# Tuning a minibinder against a DUF2846 domain-containing protein

The starting design is a 75-residue minibinder that lays two helices against its target, a DUF2846 domain-containing protein from Pseudomonas proteolytica. All structures and binding outcomes here are computed, not measured.

Target sequence: MHTRIKMLGAAIGFAFLTGCASVPMGAPDADAKLKTFSAPPQDQAGLYIYRDSFAGQGLKKTVTVDGKTIGETANRVYFYRLVNAGSHTIGTESEFSDNVINLVAVGGKNYYIRQSIRMGVFVGGASLTVVPEAVGQAHLQKCELAASR

Starting binder: DFLRFQLEFMRRIRRMIEHKLAVTEREMGANAAAGEGEAAEIERERLERHYARLQRNLGMARFQERVLIRLIRAQ

A model of the two together, with the target as the first chain:
């Protein structure tokens, strides 16, 4: 047993975990099909937006695409969105503001956007990172499809 | 001393939230003046979510500030 497990502390004191959050889930068949990671049509791009962490299990975080809310994440869920090729914004709720990334999507390609939970003052925040395809696909194996708007 | 440090930290957080609320209120007014359209509706929804979040955070900051003041007075 490593003494490093006796961490410190200060960060954890602010994330009050009163229970696990849950969100509406997508169909299992749709989840299975999306996990083939098939290429989208040549004039469109696929966006896999996911939260693969177990940390922050009491937190739901709103996700937006081009400013429009598509749903809230919980632990180990993902959304899929088909968008036109070109410039898009993807956003996540954070504690005191949203965090937004810009993506220039190439047609025919899938993109993998990872949401990370951040330590906060009252509740945890979140940020987004585009990750390499192989990394995102491996992470998504641990996630299940959530229902989106 | 530790309680007074926590109180000053929470006061700084409250003031930061108050500043963000003031900025957001000005943005909401500008959005309303800009008229209608899909872009204006998307921005309005973003601003309303942001405002509601800041209001909740302000409530939490004010509550924790009151608790810290009472704890200091009870020393």
């Amino acid at each position: 047993m490593h003494t490093r497990i006796k961490m410190l502390g200060a960060a954890i004191g602010f994330a009050f975990l009163t229970g696990c959050a849950s969100v509406p889930m997508g169909a299992p068949d749709a989840d299975a099909k999306l996990k083939t990671f098939s290429a989208p049509p040549q004039d469109q791009a696929g966006l896999y937006i996911y939260r693969d962490s177990f940390a922050g299990q009491g937190l739901k975080k709103t996700v937006t695409v081009d400013g429009k809310t598509i749903g809230e994440t919980a632990n180990r869920v993902y959304f899929y969105r088909l968008v036109n090729a070109g410039s898009h914004t993807i956003g996540t709720e954070s504690e005191f503001s949203d965090n937004v990334i810009n993506l220039v999507a190439v047609g025919g390609k899938n993109y993998y956007i990872r949401q990370s939970i951040r330590m906060g003052v009252f509740v945890g925040g979140a940020s987004l990172t585009v990750v390499p395809e192989a990394v995102g696909q491996a992470h998504l194996q641990k996630c299940e499809l959530a229902a989106s708007r | 001393d530790f309680l007074r440090f926590q109180l000053e930290f929470m006061r700084r957080i409250r003031r930061m939230i108050e500043h963000k609320l003031a900025v957001t209120e000005r943005e909401m007014g500008a959005n309303a003046a800009a008229g209608e359209g899909e872009a204006a509706e998307i921005e309005r929804e973003r601003l309303e979510r942001h405002y509601a979040r800041l209001q909740r955070n302000l409530g939490m900051a004010r509550f924790q500030e009151r608790v810290l003041i009472r704890l200091i007075r009870a020393q």

Both helices gather around two aromatic rings on the target's loops. Binder Met16 and Ile17 meet target Phe96, while binder Met10, Ile13, Met60, Ala61 and Gln64 surround target Phe122. Binder Asn57 touches both rings and hydrogen-bonds to the backbone of target Glu95, and binder Phe9 rests against target Val121.

The remaining contacts, all from helix 2, are more polar. Binder Arg49 and Arg53 form salt bridges with target Asp98. Arg53 also hydrogen-bonds to the backbone of target Ser94 and, like binder His50, leans on target Ser97. Binder Ile42 lies against target Gly67 and Lys68, and binder Glu38 pairs with that lysine.

Each variant is built on and compared with the working design, the best one so far.

## 1. H50L

With H50L in place, the binder is predicted to outperform the starting design by a wide margin. Leucine sits against target Ser97 as histidine did, so a nonpolar side chain may simply fit this spot better.

Other contacts shift too. Binder Arg46 takes over from Arg49 in pairing with target Asp98, and Arg49 hydrogen-bonds to target Thr69. Binder Ile13 reaches target Val121, while binder Arg53 stops leaning on Ser97. H50L is carried forward.

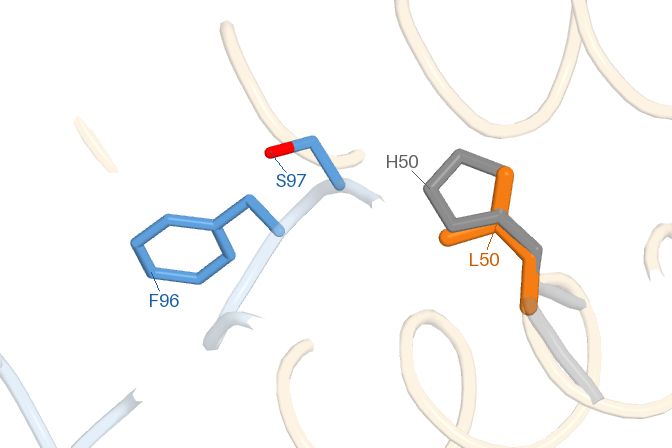
H50L beside target Phe96 and Ser97, with the old side chain overlaid in gray, the new one in orange and target residues in blue. Only one of the repeated predictions is pictured each time, with dashes for its possible hydrogen bonds; the text counts only contacts that most of the models share.

## 2. R46N+R49Y+N57R+Q64V

With R46N+R49Y+N57R+Q64V, the binder likely ranks far below the working design. The swaps remove the arginines that hold target Asp98 and Thr69 and alter two neighbors of target Phe122. The variant cannot be placed reliably on the target, so its new contacts are unknown and no single swap can be blamed.

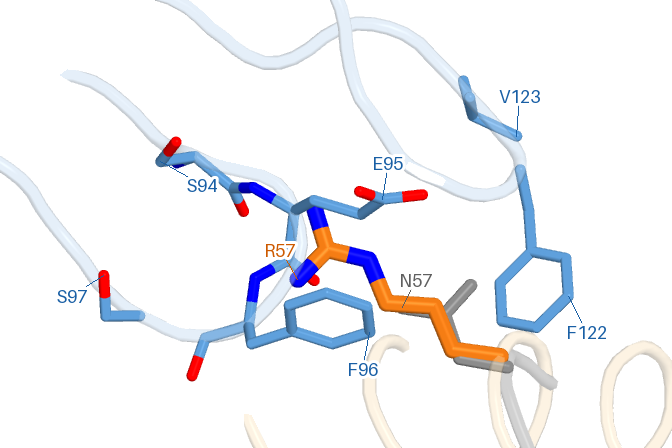
N57R overlaid on the earlier pose, near target Glu95, Phe96 and Phe122.

## 3. R53D+L54F+A61T+R70Q

The complex bearing R53D+L54F+A61T+R70Q is predicted to be much looser. In the working design, binder Arg53 forms salt bridges with target Glu93 and Asp98 and hydrogen-bonds to the backbone of target Ser94 and Ser97. Aspartate would bring a negative charge toward those two acids.

Larger side chains at binder positions 54 and 61 might also crowd target Phe96 and Phe122, respectively. No dependable structure emerges to test either idea.

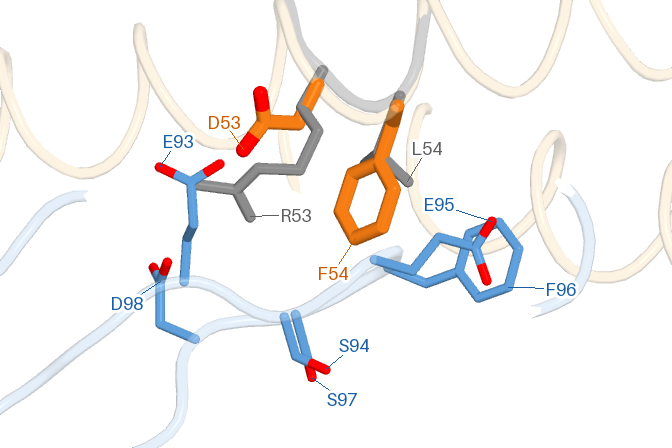
R53D and L54F overlaid on the earlier pose, along target Glu93 to Asp98.

## 4. F9A+E38F+R53Y+R70H

F9A+E38F+R53Y+R70H is expected to lower affinity sharply. The binder gives up the charges that pair Arg53 with target Glu93 and Asp98 and Glu38 with target Lys68, along with a ring that grazes target Val121. Its placement becomes uncertain, plausibly because aromatic side chains cannot replace those salt bridges.

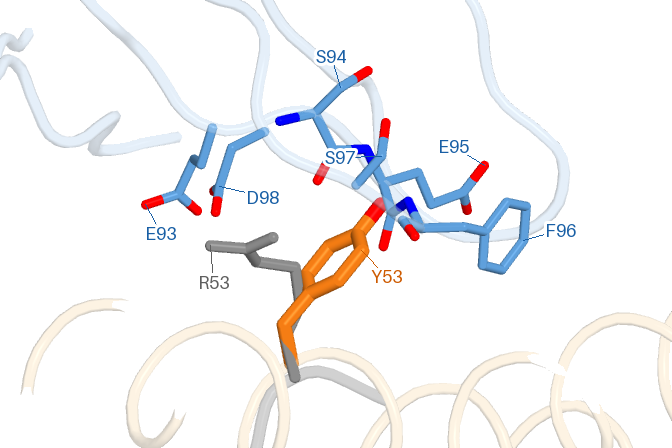
R53Y overlaid on the earlier pose, facing target Glu93 to Asp98.

## 5. M10L+N57W+M60I+R70Y

The binder receives M10L+N57W+M60I+R70Y, and the predicted outcome is a steep decline. Binder Met10, Asn57 and Met60 all border target Phe122. Two branched side chains and a bulky tryptophan may fit poorly around that ring, although no trustworthy model of the complex confirms it.

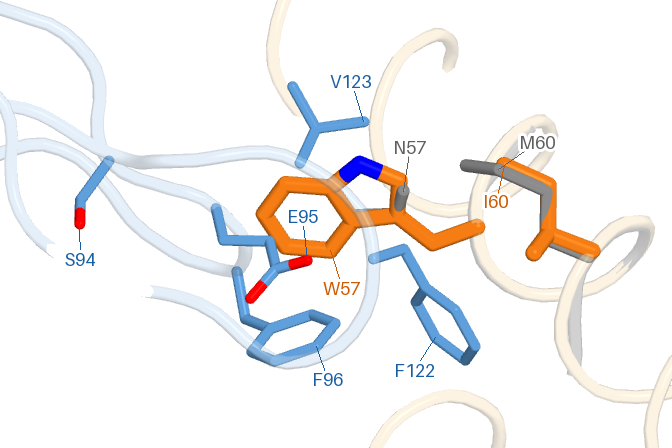
N57W and M60I overlaid on the earlier pose, near target Phe96 and Phe122.

## 6. E38R

With E38R in place, the binder is predicted to roughly match the working design. The salt bridge to target Lys68 disappears, and the arginine only brushes that lysine. Since even a charge reversal is tolerated, this pair probably contributes little. The working design keeps Glu38.

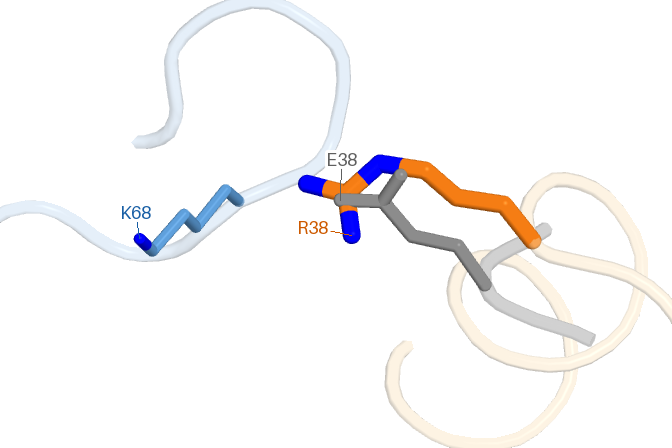
E38R beside target Lys68.

## 7. R53H+L54I

With R53H+L54I, the binder likely falls far below the working design. Histidine is shorter than arginine and mostly neutral, so it would struggle to span target Glu93 and Asp98. Isoleucine also reshapes a contact with target Phe96. The modelled placement is too doubtful to show which matters more.

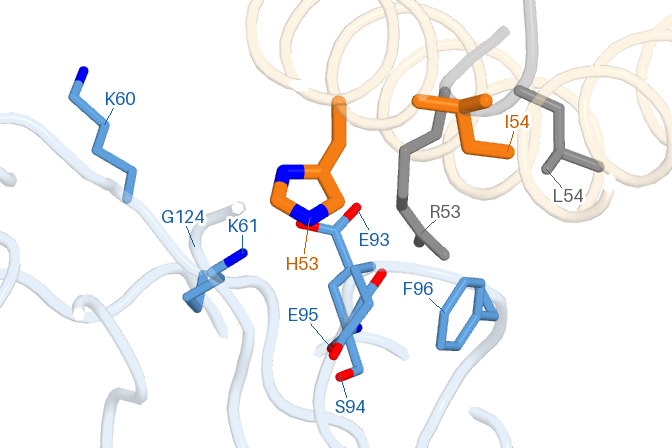
R53H and L54I with target residues including Glu93, Glu95 and Phe96.

## 8. A39P+Q55M+N57H+R70E

The complex bearing A39P+Q55M+N57H+R70E is predicted to be tighter. Binder His57 keeps asparagine's hydrogen bond to the backbone of target Glu95 and its contacts with target Phe96 and Phe122, and it now nestles against Glu95 as well. A compact polar ring can offer more surface while still hydrogen-bonding.

The other three positions make no lasting contact before or after. That makes N57H the easiest explanation, but it is not tested alone. All four swaps are carried forward.

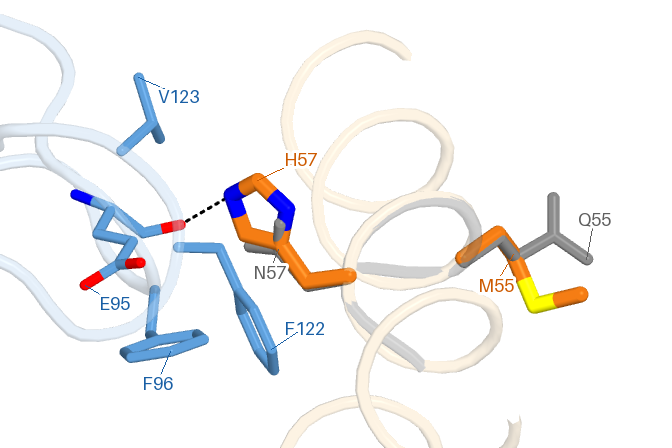
N57H and Q55M with the old binder overlaid, shown with target Glu95, Phe96, Phe122 and Val123.

## 9. R46K+R53Y

R46K+R53Y is expected to weaken binding greatly. Both binder arginines pair with target Asp98. Lysine preserves the charge at position 46, whereas tyrosine removes it at 53, making R53Y the stronger suspect. With no reliable structure, this remains an inference.

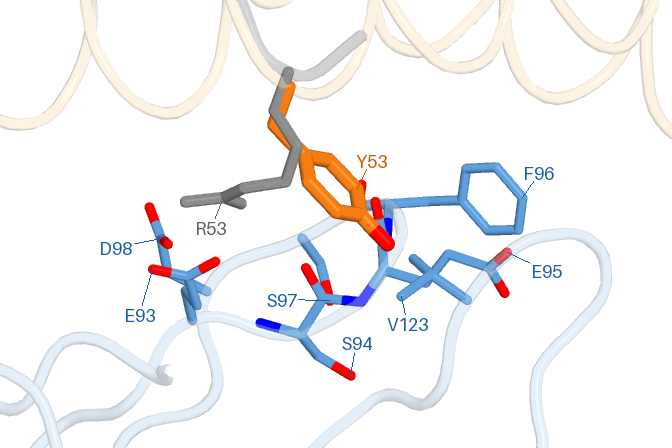
R53Y overlaid on the earlier pose, with target Glu93 to Asp98 and Val123.

## 10. D1S

The swap is D1S, and the computed outcome is essentially no change. Neither aspartate nor serine at the binder's first position settles against the target, which fits the neutral result. The swap is not kept.

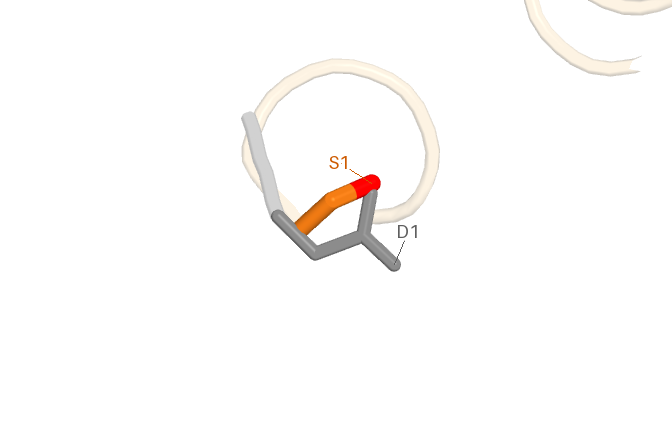
D1S, with no target residue close enough to draw.

## 11. K20R

With K20R in place, the binder is predicted to perform about as well as the working design. Arginine retains lysine's contact with target Phe96 and adds a hydrogen bond to its backbone. An extra bond need not help, perhaps because it replaces bonds to water. Binder Lys20 stays.

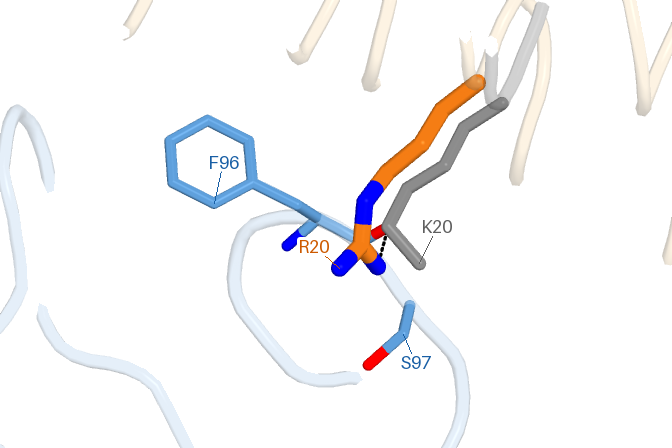
K20R beside target Phe96 and Ser97.

## 12. H57R

With H57R, the binder likely ranks far below the working design. Arginine still hydrogen-bonds to the backbone of target Glu95, but it lies against target Val123 instead of Glu95, Phe96 and Phe122. Binder Arg46 also loses its salt bridge to target Asp98, and binder Arg53 its bond to target Ser94.

This single swap shows that the backbone bond at position 57 is not enough. A compact fit against both target rings appears to matter too.

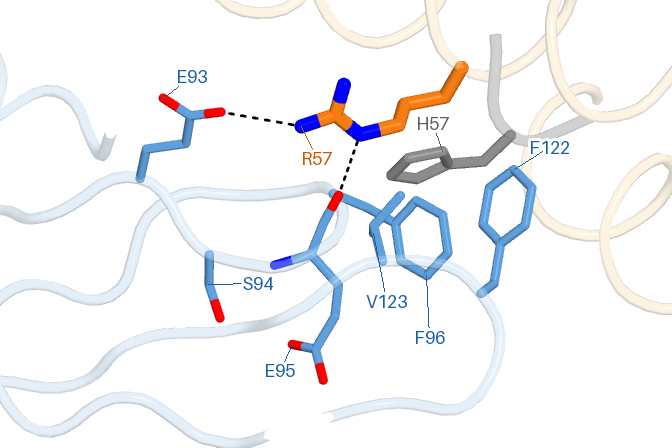
H57R among target Glu95, Phe96, Phe122 and Val123.

## 13. R46F+R53N

The complex bearing R46F+R53N is predicted to be far looser. Neither replacement can form a salt bridge with target Asp98, and asparagine probably lacks the reach for binder Arg53's other bonds. The variant finds no convincing position on the target.

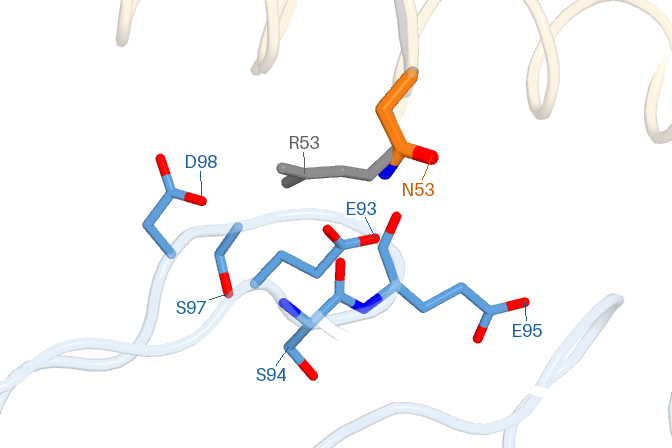
R53N overlaid on the earlier pose, near target Glu93, Ser94, Ser97 and Asp98.

## 14. I17V+R49I+M60Q+L71I

I17V+R49I+M60Q+L71I is expected to reduce affinity severely. Valine shortens a side chain touching target Phe96, binder Ile49 cannot repeat the hydrogen bond to target Thr69, and glutamine brings a polar group toward target Phe122. Any of these could contribute, and the new contacts are unresolved. Keeping binder Arg53 and His57 is evidently not sufficient.

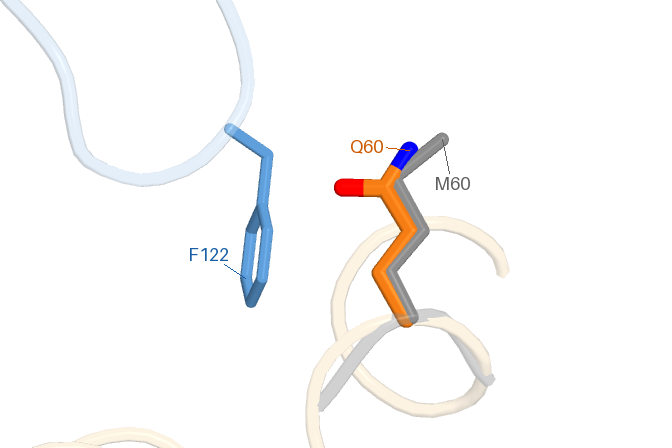
M60Q overlaid on the earlier pose, beside target Phe122.

## 15. H57K+Q64T

The binder receives H57K+Q64T, and the predicted result is a large decline. Binder Gln64 only skims target Phe122, whereas binder His57 touches both target rings. Lysine is long and charged like the arginine of variant 12, so it may fit badly for similar reasons, though the structure is too uncertain to say.

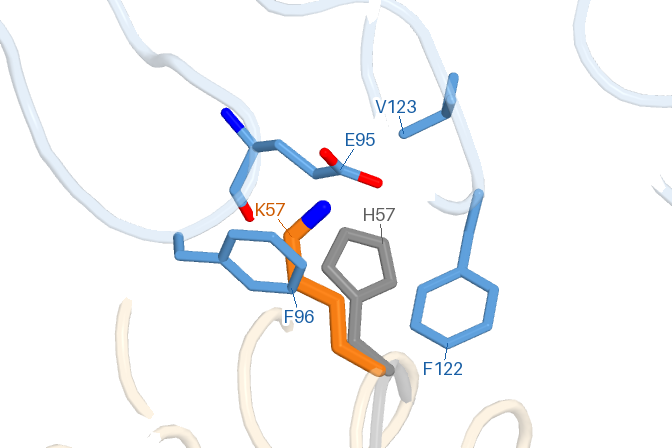
H57K overlaid on the earlier pose, near target Glu95, Phe96 and Phe122.

## 16. R26A+A40V

With R26A+A40V in place, the binder is predicted to outperform the working design. Neither position engages the target consistently, before or after, so the contacts do not explain the gain. An effect on the binder's own helices is possible. Both swaps are carried forward.

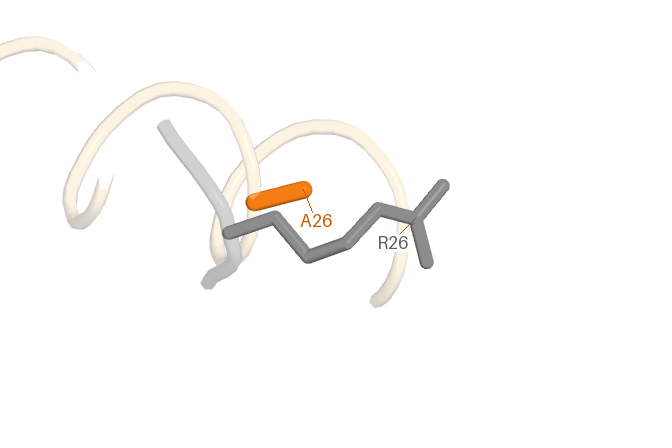
R26A, with no target residue near enough to show.

## 17. A26R+P39A+E41D+L50Q

With A26R+P39A+E41D+L50Q, the binder likely ranks far beneath the working design. Of these positions only 50 touches the target, trading leucine's fit against target Ser97 for a hydrogen bond to the backbone of target Phe96.

The binder's arginines rearrange as well. Arg49 replaces Arg46 at target Asp98 and touches target Thr62. Arg53 gains contact with Phe96 but loses its close fit against target Glu93 and its backbone bond to Ser97. This partly reverses the shift in variant 1 and points toward L50Q, although two other adopted swaps are also undone.

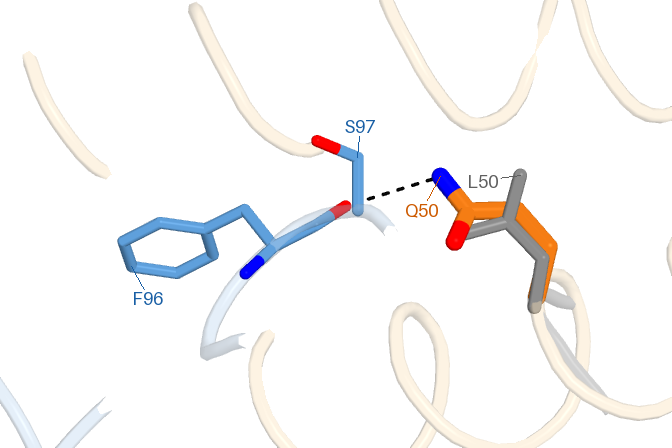
L50Q with the old binder overlaid, beside target Phe96 and Ser97.

## 18. K20R+E38D+L50N+R53N

The complex bearing K20R+E38D+L50N+R53N is expected to be much looser. Its geometry is unreliable, but earlier variants offer clues: K20R alone is neutral, and binder position 38 tolerates a more drastic swap. Suspicion therefore falls on losing leucine beside target Ser97 and arginine between target Glu93 and Asp98.

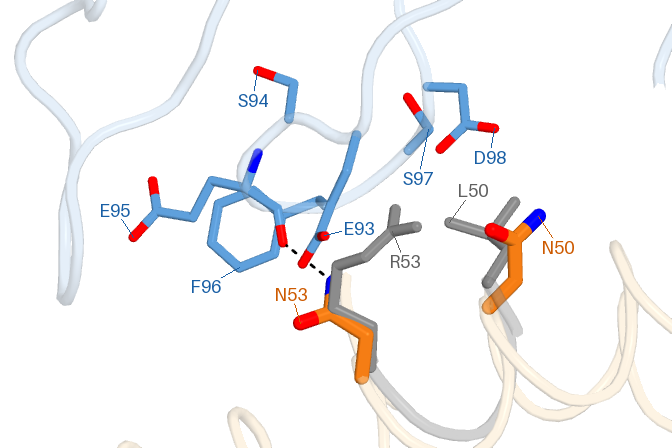
R53N and L50N with target Glu93 to Asp98.

## 19. F2W+Q64T

F2W+Q64T is expected to leave affinity about where it is. Binder position 2 stays out of the interface, and threonine at 64 keeps only a glancing contact with target Phe122. This tolerance suggests that H57K drives the decline in variant 15. Neither F2W nor Q64T is kept.

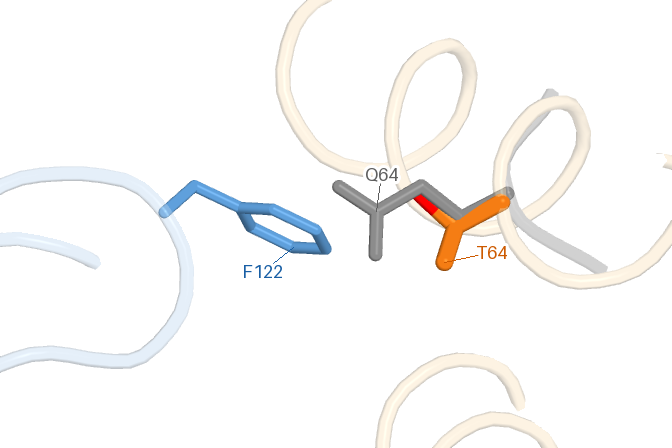
Q64T beside target Phe122.

## The final design and what the target wants

The best design is variant 16, which carries R26A+A39P+A40V+H50L+Q55M+N57H+R70E and is predicted to bind far better than the start.

Final binder: DFLRFQLEFMRRIRRMIEHKLAVTEAEMGANAAAGEGEPVEIERERLERLYARLMRHLGMARFQERVLIELIRAQ

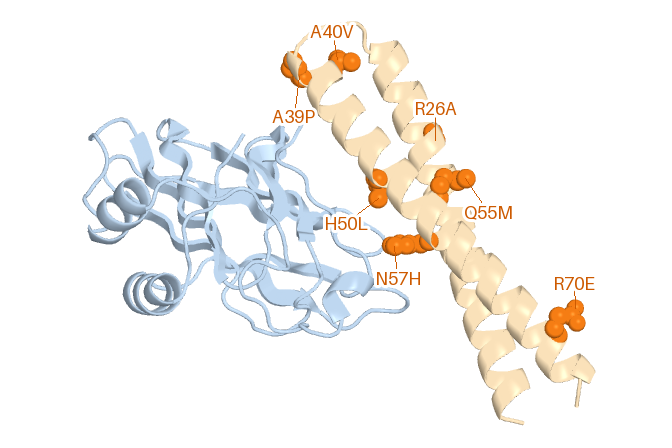
The final complex, with the target in pale blue, the binder in pale orange and side chains that differ from the start as orange spheres.

The predictions favor a binder that grips the target stretch from Glu93 to Asp98 while enclosing target Phe96 and Phe122. Binder position 53 appears to need arginine, whose charge and reach serve both acids and the loop backbone. Every variant replacing it fares far worse, though none replaces it alone. Single swaps support leucine over histidine at binder position 50, and compact histidine over arginine at 57, where asparagine also fits.

Around this center, the models favor keeping binder Arg46 and Arg49 for target Asp98 and Thr69. They also retain a nonpolar lining, with binder Met16, Ile17 and Leu54 against target Phe96, and binder Met10, Ile13, Met60 and Ala61 against target Phe122. None of these is tested individually. Binder positions 1, 2, 20, 38 and 64 tolerate the swaps tried.

The predictions argue against removing binder Arg53, placing long charged side chains at 57, putting polar ones at 50, or changing several residues around the target's two rings at once.